User: The target is a MIP18 family-like domain-containing protein: MIERIWEKLREVKDPEVGRSIVELGLVDEVRYENGVVYVTFHPTTPFCPSTLSVQMGVDIYVRVSELEGVRNAIVRIKDHAYEKLVNELIDLNIRKISGP

The starting design is an 84-residue minibinder: SRIKFLLIAVFRGDSPTSRRLARRFERKMERIIREADRENDEALAEEVRAAARREVREVEEEARRLGEPEFGVEVPVNVYRFKN

Predicted complex (target, then binder):
């Protein structure tokens, strides 16, 4: 499972750089427990525009959620100048695309 | 497959007028996105982006008319495909 999650994460690109977040070394932690994926990542700089950081977080959620055996995914950013706000916006926007 | 469009908006300006304009913009875009989602057609992506750009122009022009020239909005629109 963990290897399949990393394969999905390679599909996620930093929208500023246009390269995989895995290639850029932005993924800090990946865990899989009881059908739930946990991903922690950081932006290329602490001052990455909040819209782009939220976009990366939502993209991570969508890609890992495509895997069989994943019933949910929890995505967190660290080392962003507006870390708390960006995490709140990630959760908000995930709810928008996960609903009916 | 289920297609979902997501508009991520971050607003500049924090006056009461700017906040009202932001909420109005969000409600308009929410309606547009809901209609696009119902069509379940990925090909609508450019139409949704064009609508978002039009709504940005309109709300920013209204902000200027109301004396809020600092008001602005950034709005990436993403398309997601979900398997059933």
């Amino acid at each position: 499972m963990i290897e399949r999650i990393w394969e999905k994460l390679r599909e996620v690109k930093d929208p500023e750089v246009g390269r995989s977040i895995v290639e850029l070394g932005l993924v800090d932690e990946v865990r899989y427990e009881n059908g739930v994926v946990y991903v922690t990542f950081h932006p290329t700089t602490p001052f990455c525009p909040s819209t782009l950081s939220v976009q990366m977080g939502v993209d991570i959620y969508v890609r890992v959620s495509e895997l069989e055996g994943v019933r949910n995914a929890i995505v967190r950013i660290k080392d962003h100048a507006y870390e708390k706000l960006v995490n709140e916006l990630i959760d908000l926007n995930i709810r928008k695309i996960s609903g009916p | 497959s289920r297609i979902k469009f997501l508009l991520i908006a971050v607003f500049r300006g924090d006056s009461p007028t700017s906040r009202r304009l932001a909420r109005r913009f969000e409600r308009k875009m929410e309606r547009i996105i809901r209609e696009a989602d119902r069509e379940n057609d990925e090909a609508l992506a450019e139409e949704v982006r064009a609508a978002a750009r039009r709504e940005v122009r309109e709300v920013e022009e209204e902000a200027r008319r109301l004396g809020e020239p600092e008001f602005g909005v950034e709005v990436p629109v993403n398309v997601y495909r979900f398997k059933n």

Where do they meet?

Model: The site is mostly helical, covering target residues from Ser50 to Val62 and from Leu85 to the chain's end. The binder faces it with two strands, the first carrying Lys4, Leu6, Ile8 and Val10, the second Pro76, Asn78, Tyr80 and Phe82. All structures and effects on binding here are computed, so they are plausible guesses rather than measurements.

User: With the starting design as the baseline, what does K4W do?

Model: The mutant is predicted to bind worse. The binder's Lys4 hydrogen-bonds to the backbone of target Pro100, and with tryptophan there, the binder cannot be placed reliably. A rigid ring may suit the target's tail less well than a flexible, polar side chain.

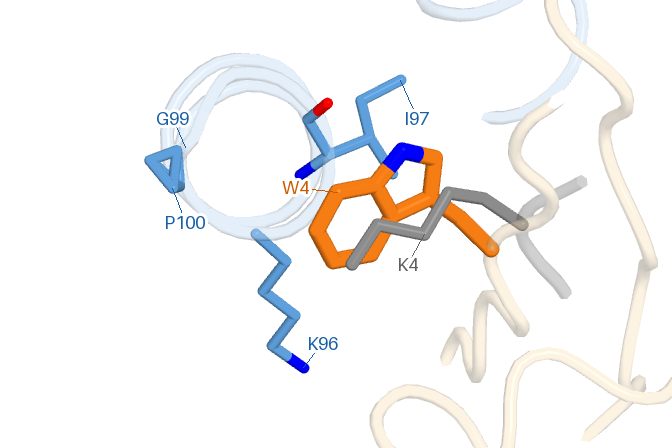
K4W, with the old side chain gray, the new one orange, and target Lys96, Ile97, Gly99 and Pro100 blue. Here and below, any dashes link polar atoms that lie close in one sampled model; a bond that most other predictions lack is treated as absent in the text.

User: What about Y80W?

Model: It comes out behind in the prediction. The binder's Tyr80 rests against target Val58, Val62 and Ile97 and hydrogen-bonds to Asp59. The mutant has no dependable placement, perhaps because tryptophan is bulkier and lacks the hydroxyl.

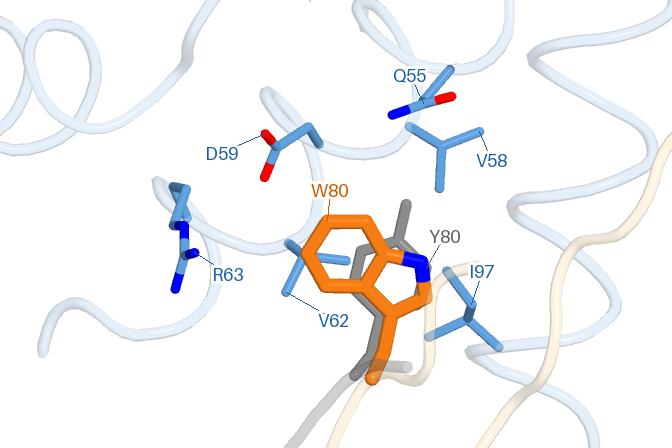
Y80W, shown with target Val58, Asp59, Val62 and Ile97.

User: How does I8H fare?

Model: The predicted effect is negative. The binder's Ile8 lies against target Thr51, Val54 and Gln55, whereas histidine leaves the complex uncertain. A flat, polar ring is probably a poor substitute for branched hydrocarbon on this helix face.

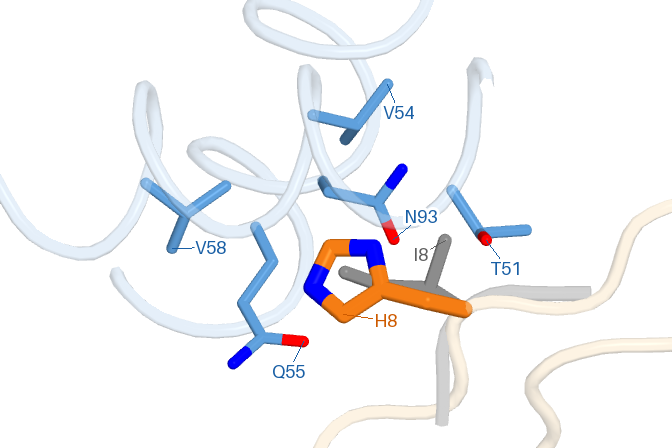
I8H laid onto the earlier design's pose, beside target Thr51, Val54 and Gln55.

User: And Y80H?

Model: This swap is expected to reduce affinity, and no clear binding arrangement emerges. Histidine can form hydrogen bonds, but it is shorter than tyrosine and may be unable to reach target Asp59 while covering the nearby valines.

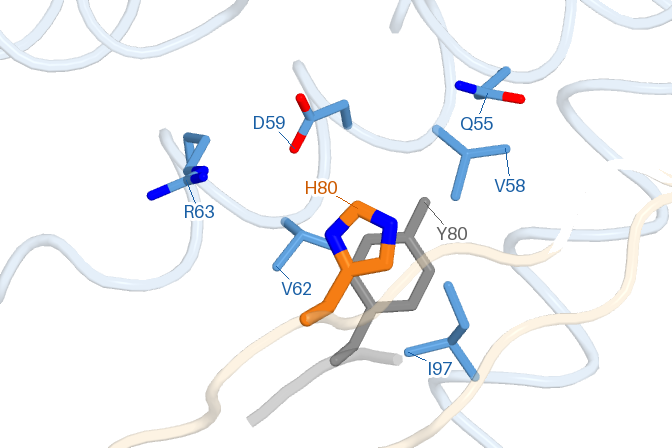
Y80H among target Val58, Asp59, Val62 and Ile97.

User: What happens with E74K, on the second strand?

Model: It is predicted to diminish binding. The binder's Glu74 only grazes target Thr51, yet reversing its charge leaves the binder's position in doubt. So faint a contact does not explain the result.

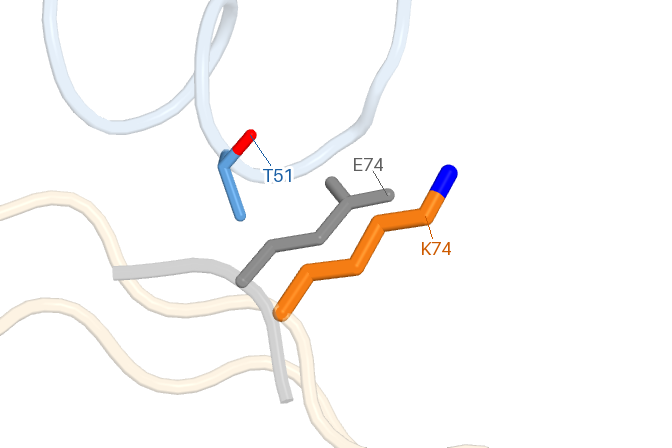
E74K beside target Thr51.

User: What does I8T do?

Model: The mutant comes out behind in the prediction, with no settled fit. Threonine keeps isoleucine's branching but is smaller and more polar, so it presumably offers too little nonpolar surface to target Thr51, Val54 and Gln55.

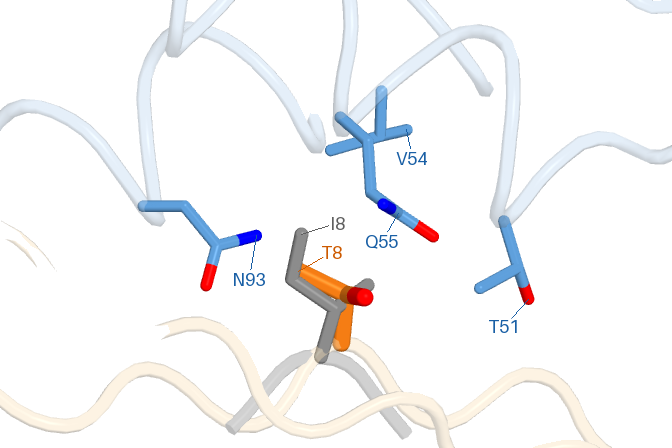
I8T with target Thr51, Val54, Gln55 and Asn93.

User: How about F82Y?

Model: Binding is predicted to be worse. The binder's Phe82 leans on target Ile97, and adding a hydroxyl makes the modelled complex unreliable. A polar group may be costly beside this hydrophobic patch.

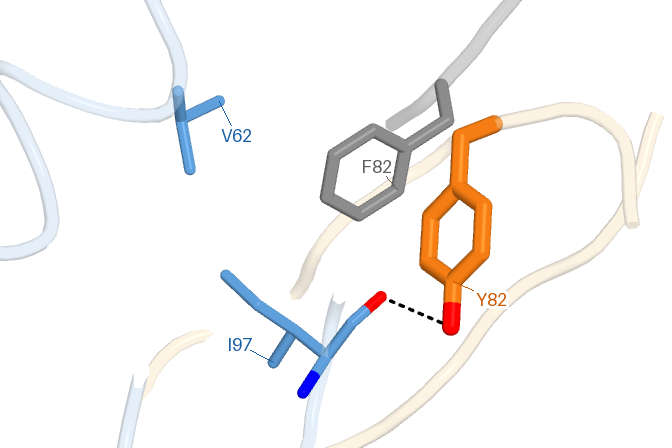
F82Y near target Val62 and Ile97.

User: And I8L?

Model: Its predicted effect is negative, and the binder loses its well-defined placement. Leucine matches isoleucine in size and is similarly hydrophobic, but it branches farther from the backbone. That suggests shape matters against target Thr51, Val54 and Gln55, though isoleucine's greater preference for strands could also contribute.

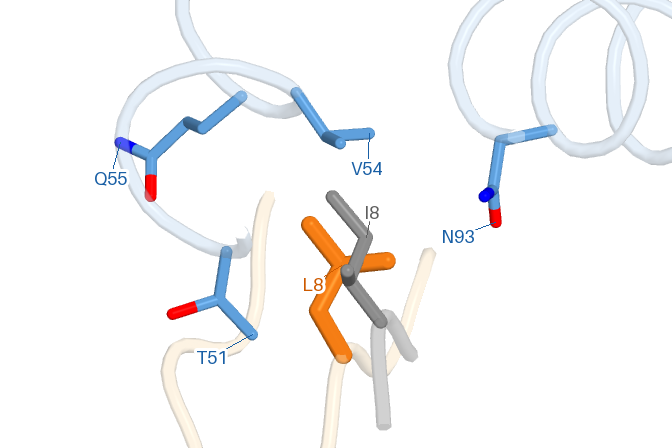
I8L facing target Thr51, Val54, Gln55 and Asn93.

User: What comes of I8Y?

Model: Affinity is expected to fall. No trustworthy arrangement replaces the one in which isoleucine meets the target helix around Val54. Tyrosine's long aromatic side chain may be too much for that space.

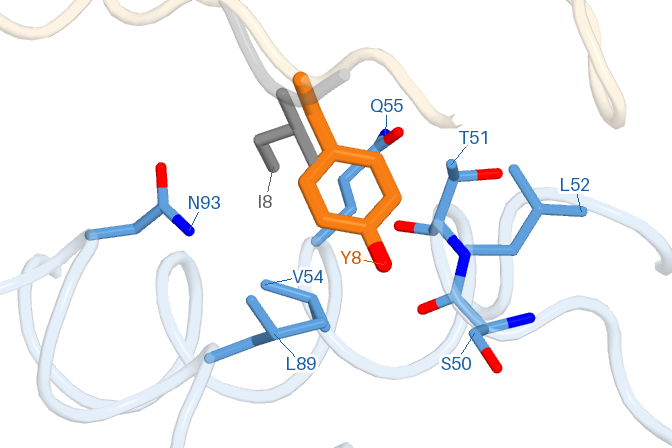
I8Y laid onto the earlier design's pose, with target Thr51, Val54, Gln55, Leu89 and Asn93.

User: How does K4H compare with the baseline?

Model: It comes out behind in the prediction. The complex is too uncertain to show whether anything replaces lysine's hydrogen bond to target Pro100. Like tryptophan, histidine may lack the flexibility to follow the target's tail.

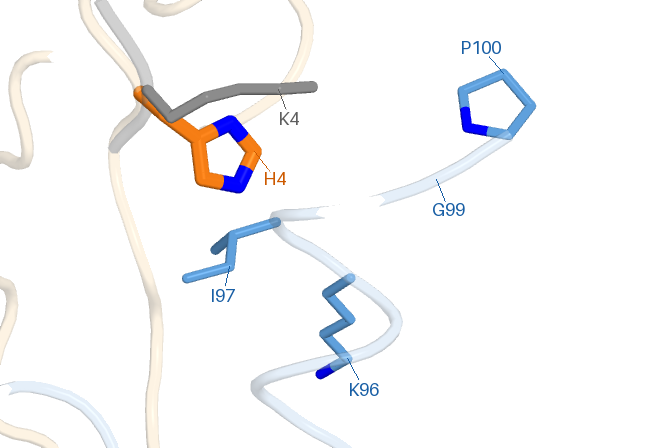
K4H near target Lys96, Ile97, Gly99 and Pro100.

User: What about L6A?

Model: The swap is predicted to diminish binding. The binder's Leu6 nestles among target Val58, Asn93, Lys96 and Ile97, spanning both stretches of the site. Alanine yields no convincing complex, probably because its methyl group leaves that space unfilled.

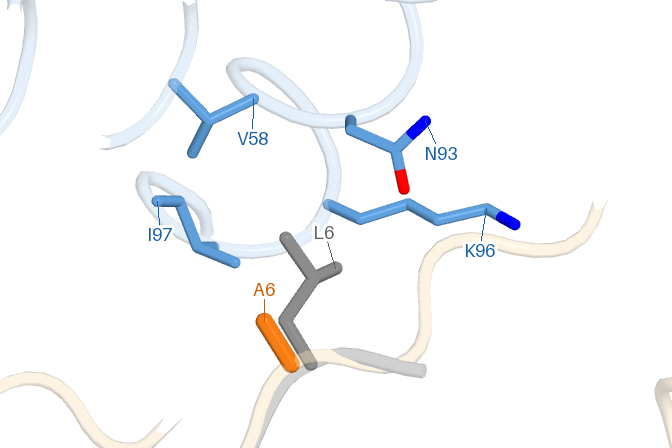
L6A amid target Val58, Asn93, Lys96 and Ile97.

User: What does E30D do, in the binder's first helix?

Model: This mutant is predicted to bind better and replaces the starting design as the baseline. The swap shortens the side chain while keeping its negative charge. Neither glutamate nor aspartate makes a consistent contact with the target, so the contacts offer no explanation.

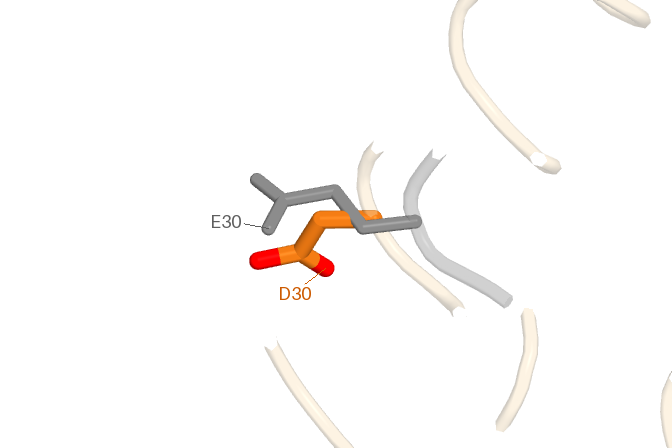
E30D, with no target residue close enough to be drawn.

User: And N78R on that baseline?

Model: It is expected to enhance affinity. The binder's Asn78 lies against target Gln55, and arginine keeps that contact while adding a salt bridge to target Asp59. Its longer reach and positive charge likely account for the gain. The baseline now carries E30D and N78R.

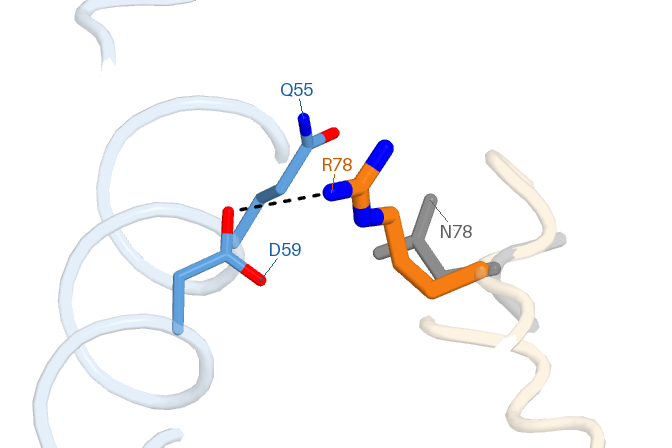
N78R with target Gln55 and Asp59.

User: How does Y80F fare?

Model: It is predicted to bind far worse, with no reliable placement on the target. Phenylalanine keeps the ring that meets target Val58, Val62 and Ile97 but lacks the hydroxyl that bonds to Asp59. Since that is the only difference, the hydrogen bond appears important, even with the binder's Arg78 available to the same aspartate.

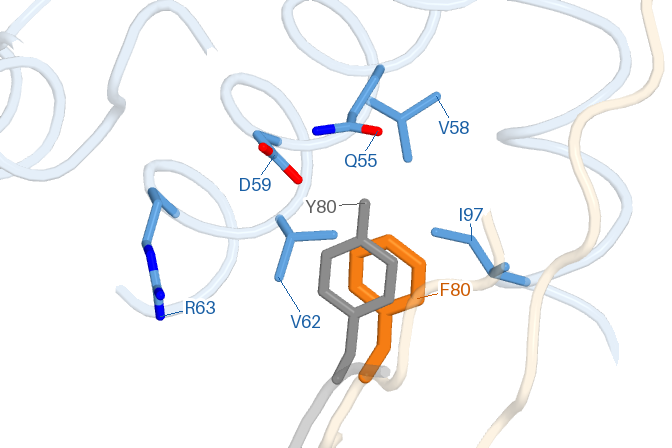
Y80F beside target Val58, Asp59, Val62 and Ile97.

User: What about Y80V?

Model: The predicted effect is strongly negative, and the binding arrangement is unresolved. Valine suits a strand, but its side chain cannot hydrogen-bond to target Asp59 and probably covers much less of the neighboring hydrophobic patch than tyrosine does.

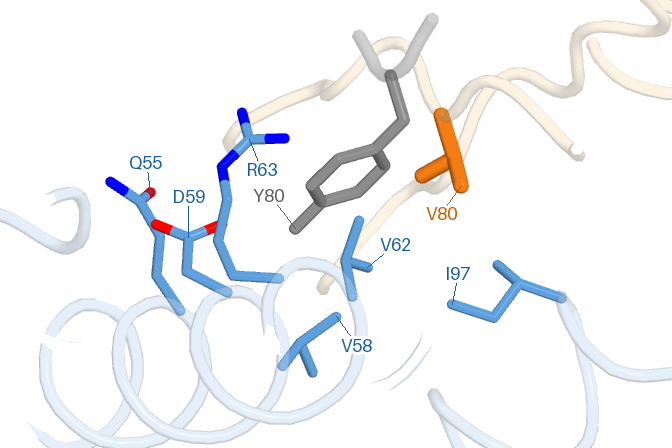
Y80V with target Val58, Asp59, Val62 and Ile97.

User: What happens with L6H?

Model: The mutant comes out far behind in the prediction. Leucine's contacts with target Val58, Asn93, Lys96 and Ile97 give way to an ill-defined complex. Taken with the alanine mutant, this suggests the position needs both bulk and nonpolar character.

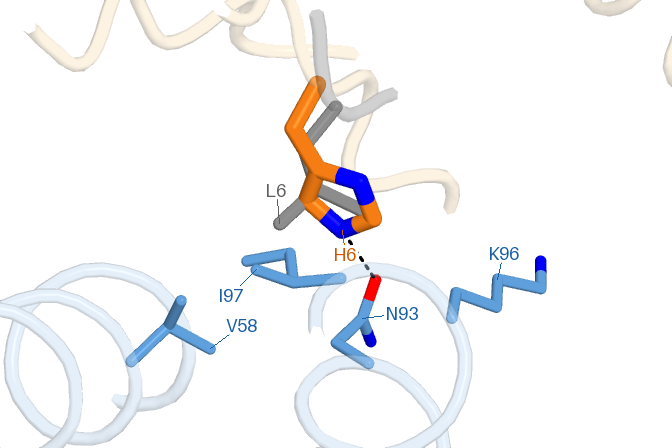
L6H among target Val58, Asn93, Lys96 and Ile97.

User: And E74A?

Model: Predicted binding is about the same, so the baseline keeps Glu74. Alanine brushes target Thr51 just as glutamate does. The negative charge therefore looks dispensable, and the earlier E74K result may reflect something about lysine itself, although the baselines differ.

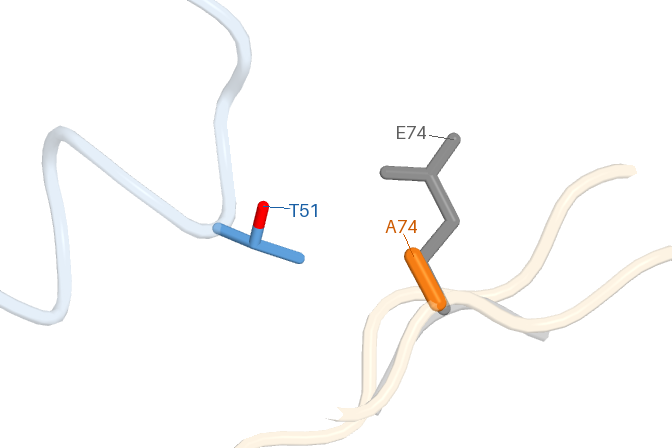
E74A next to target Thr51.

User: What does P76L do?

Model: It is predicted to boost binding greatly. The binder's Pro76 touches target Thr51, while leucine reaches Gln55 as well. The binder's Ile8 also regains the contact with target Thr51 seen in the starting design. Leucine probably covers more of the helix, and it restores a backbone NH that may steady the strand. P76L joins the baseline.

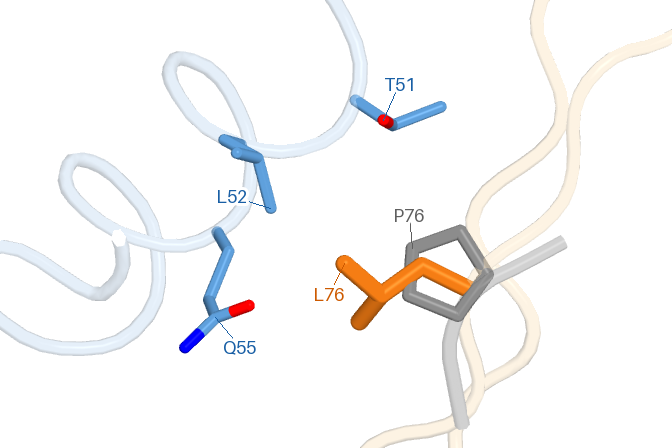
P76L with target Thr51, Leu52 and Gln55.

User: How about K4E?

Model: It comes out roughly level in the prediction, and the baseline keeps Lys4. In this baseline, the lysine rests on target Ile97. Glutamate keeps that contact, touches target Ser98 and hydrogen-bonds to the backbone of Ser98 and Gly99. The binder's Arg2 also gains a hydrogen bond to the backbone of target Gly99, and its Phe82 picks up target Ile97 and Gly99. These additions bring no clear predicted benefit, perhaps because contacts with an exposed tail are worth little.

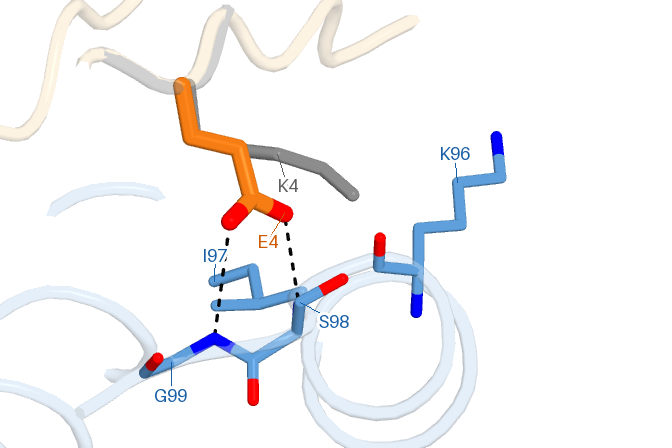
K4E near target Lys96, Ile97, Ser98 and Gly99.

User: Which design is best overall?

Model: The one carrying E30D, N78R and P76L, which is predicted to bind far better than the start and has a confidently modelled interface. Its sequence is: SRIKFLLIAVFRGDSPTSRRLARRFERKMDRIIREADRENDEALAEEVRAAARREVREVEEEARRLGEPEFGVEVLVRVYRFKN

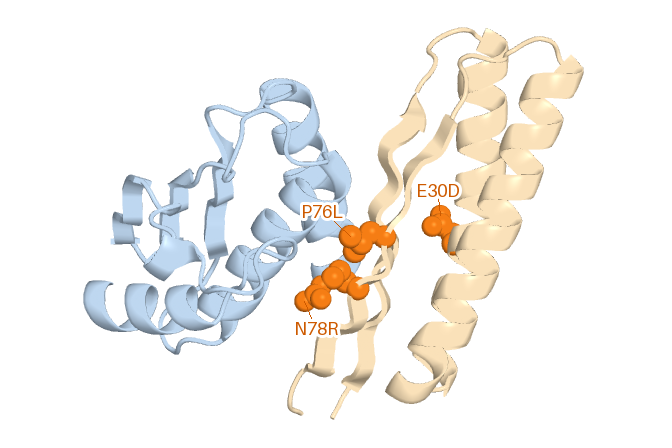
The whole final complex, with the target pale blue, the binder pale orange and the side chains from E30D, N78R and P76L as orange spheres.

User: What does this target want from a binder?

Model: The predictions favor a pair of strands laying nonpolar side chains across the target's helices. On the first, binder Leu6 sits among target Val58, Asn93, Lys96 and Ile97, binder Ile8 fits target Thr51, Val54 and Gln55, and binder Val10 meets target Ser50 and Thr51. On the second, leucine is strongly preferred to proline at position 76, and Phe82 lies against target Val62 in the final design.

The polar anchor appears to be target Asp59. The predictions favor reaching it with a long, positive arginine at binder position 78 and with the hydroxyl of Tyr80, whose ring also covers target Val58 and Val62.

In the binder, they argue against replacing Tyr80, even with another aromatic residue, making position 6 small or polar, altering the shape of Ile8, or adding a hydroxyl to Phe82. Positions 4 and 74 tolerate glutamate and alanine respectively, but tryptophan or histidine at 4 and lysine at 74 are expected to reduce affinity.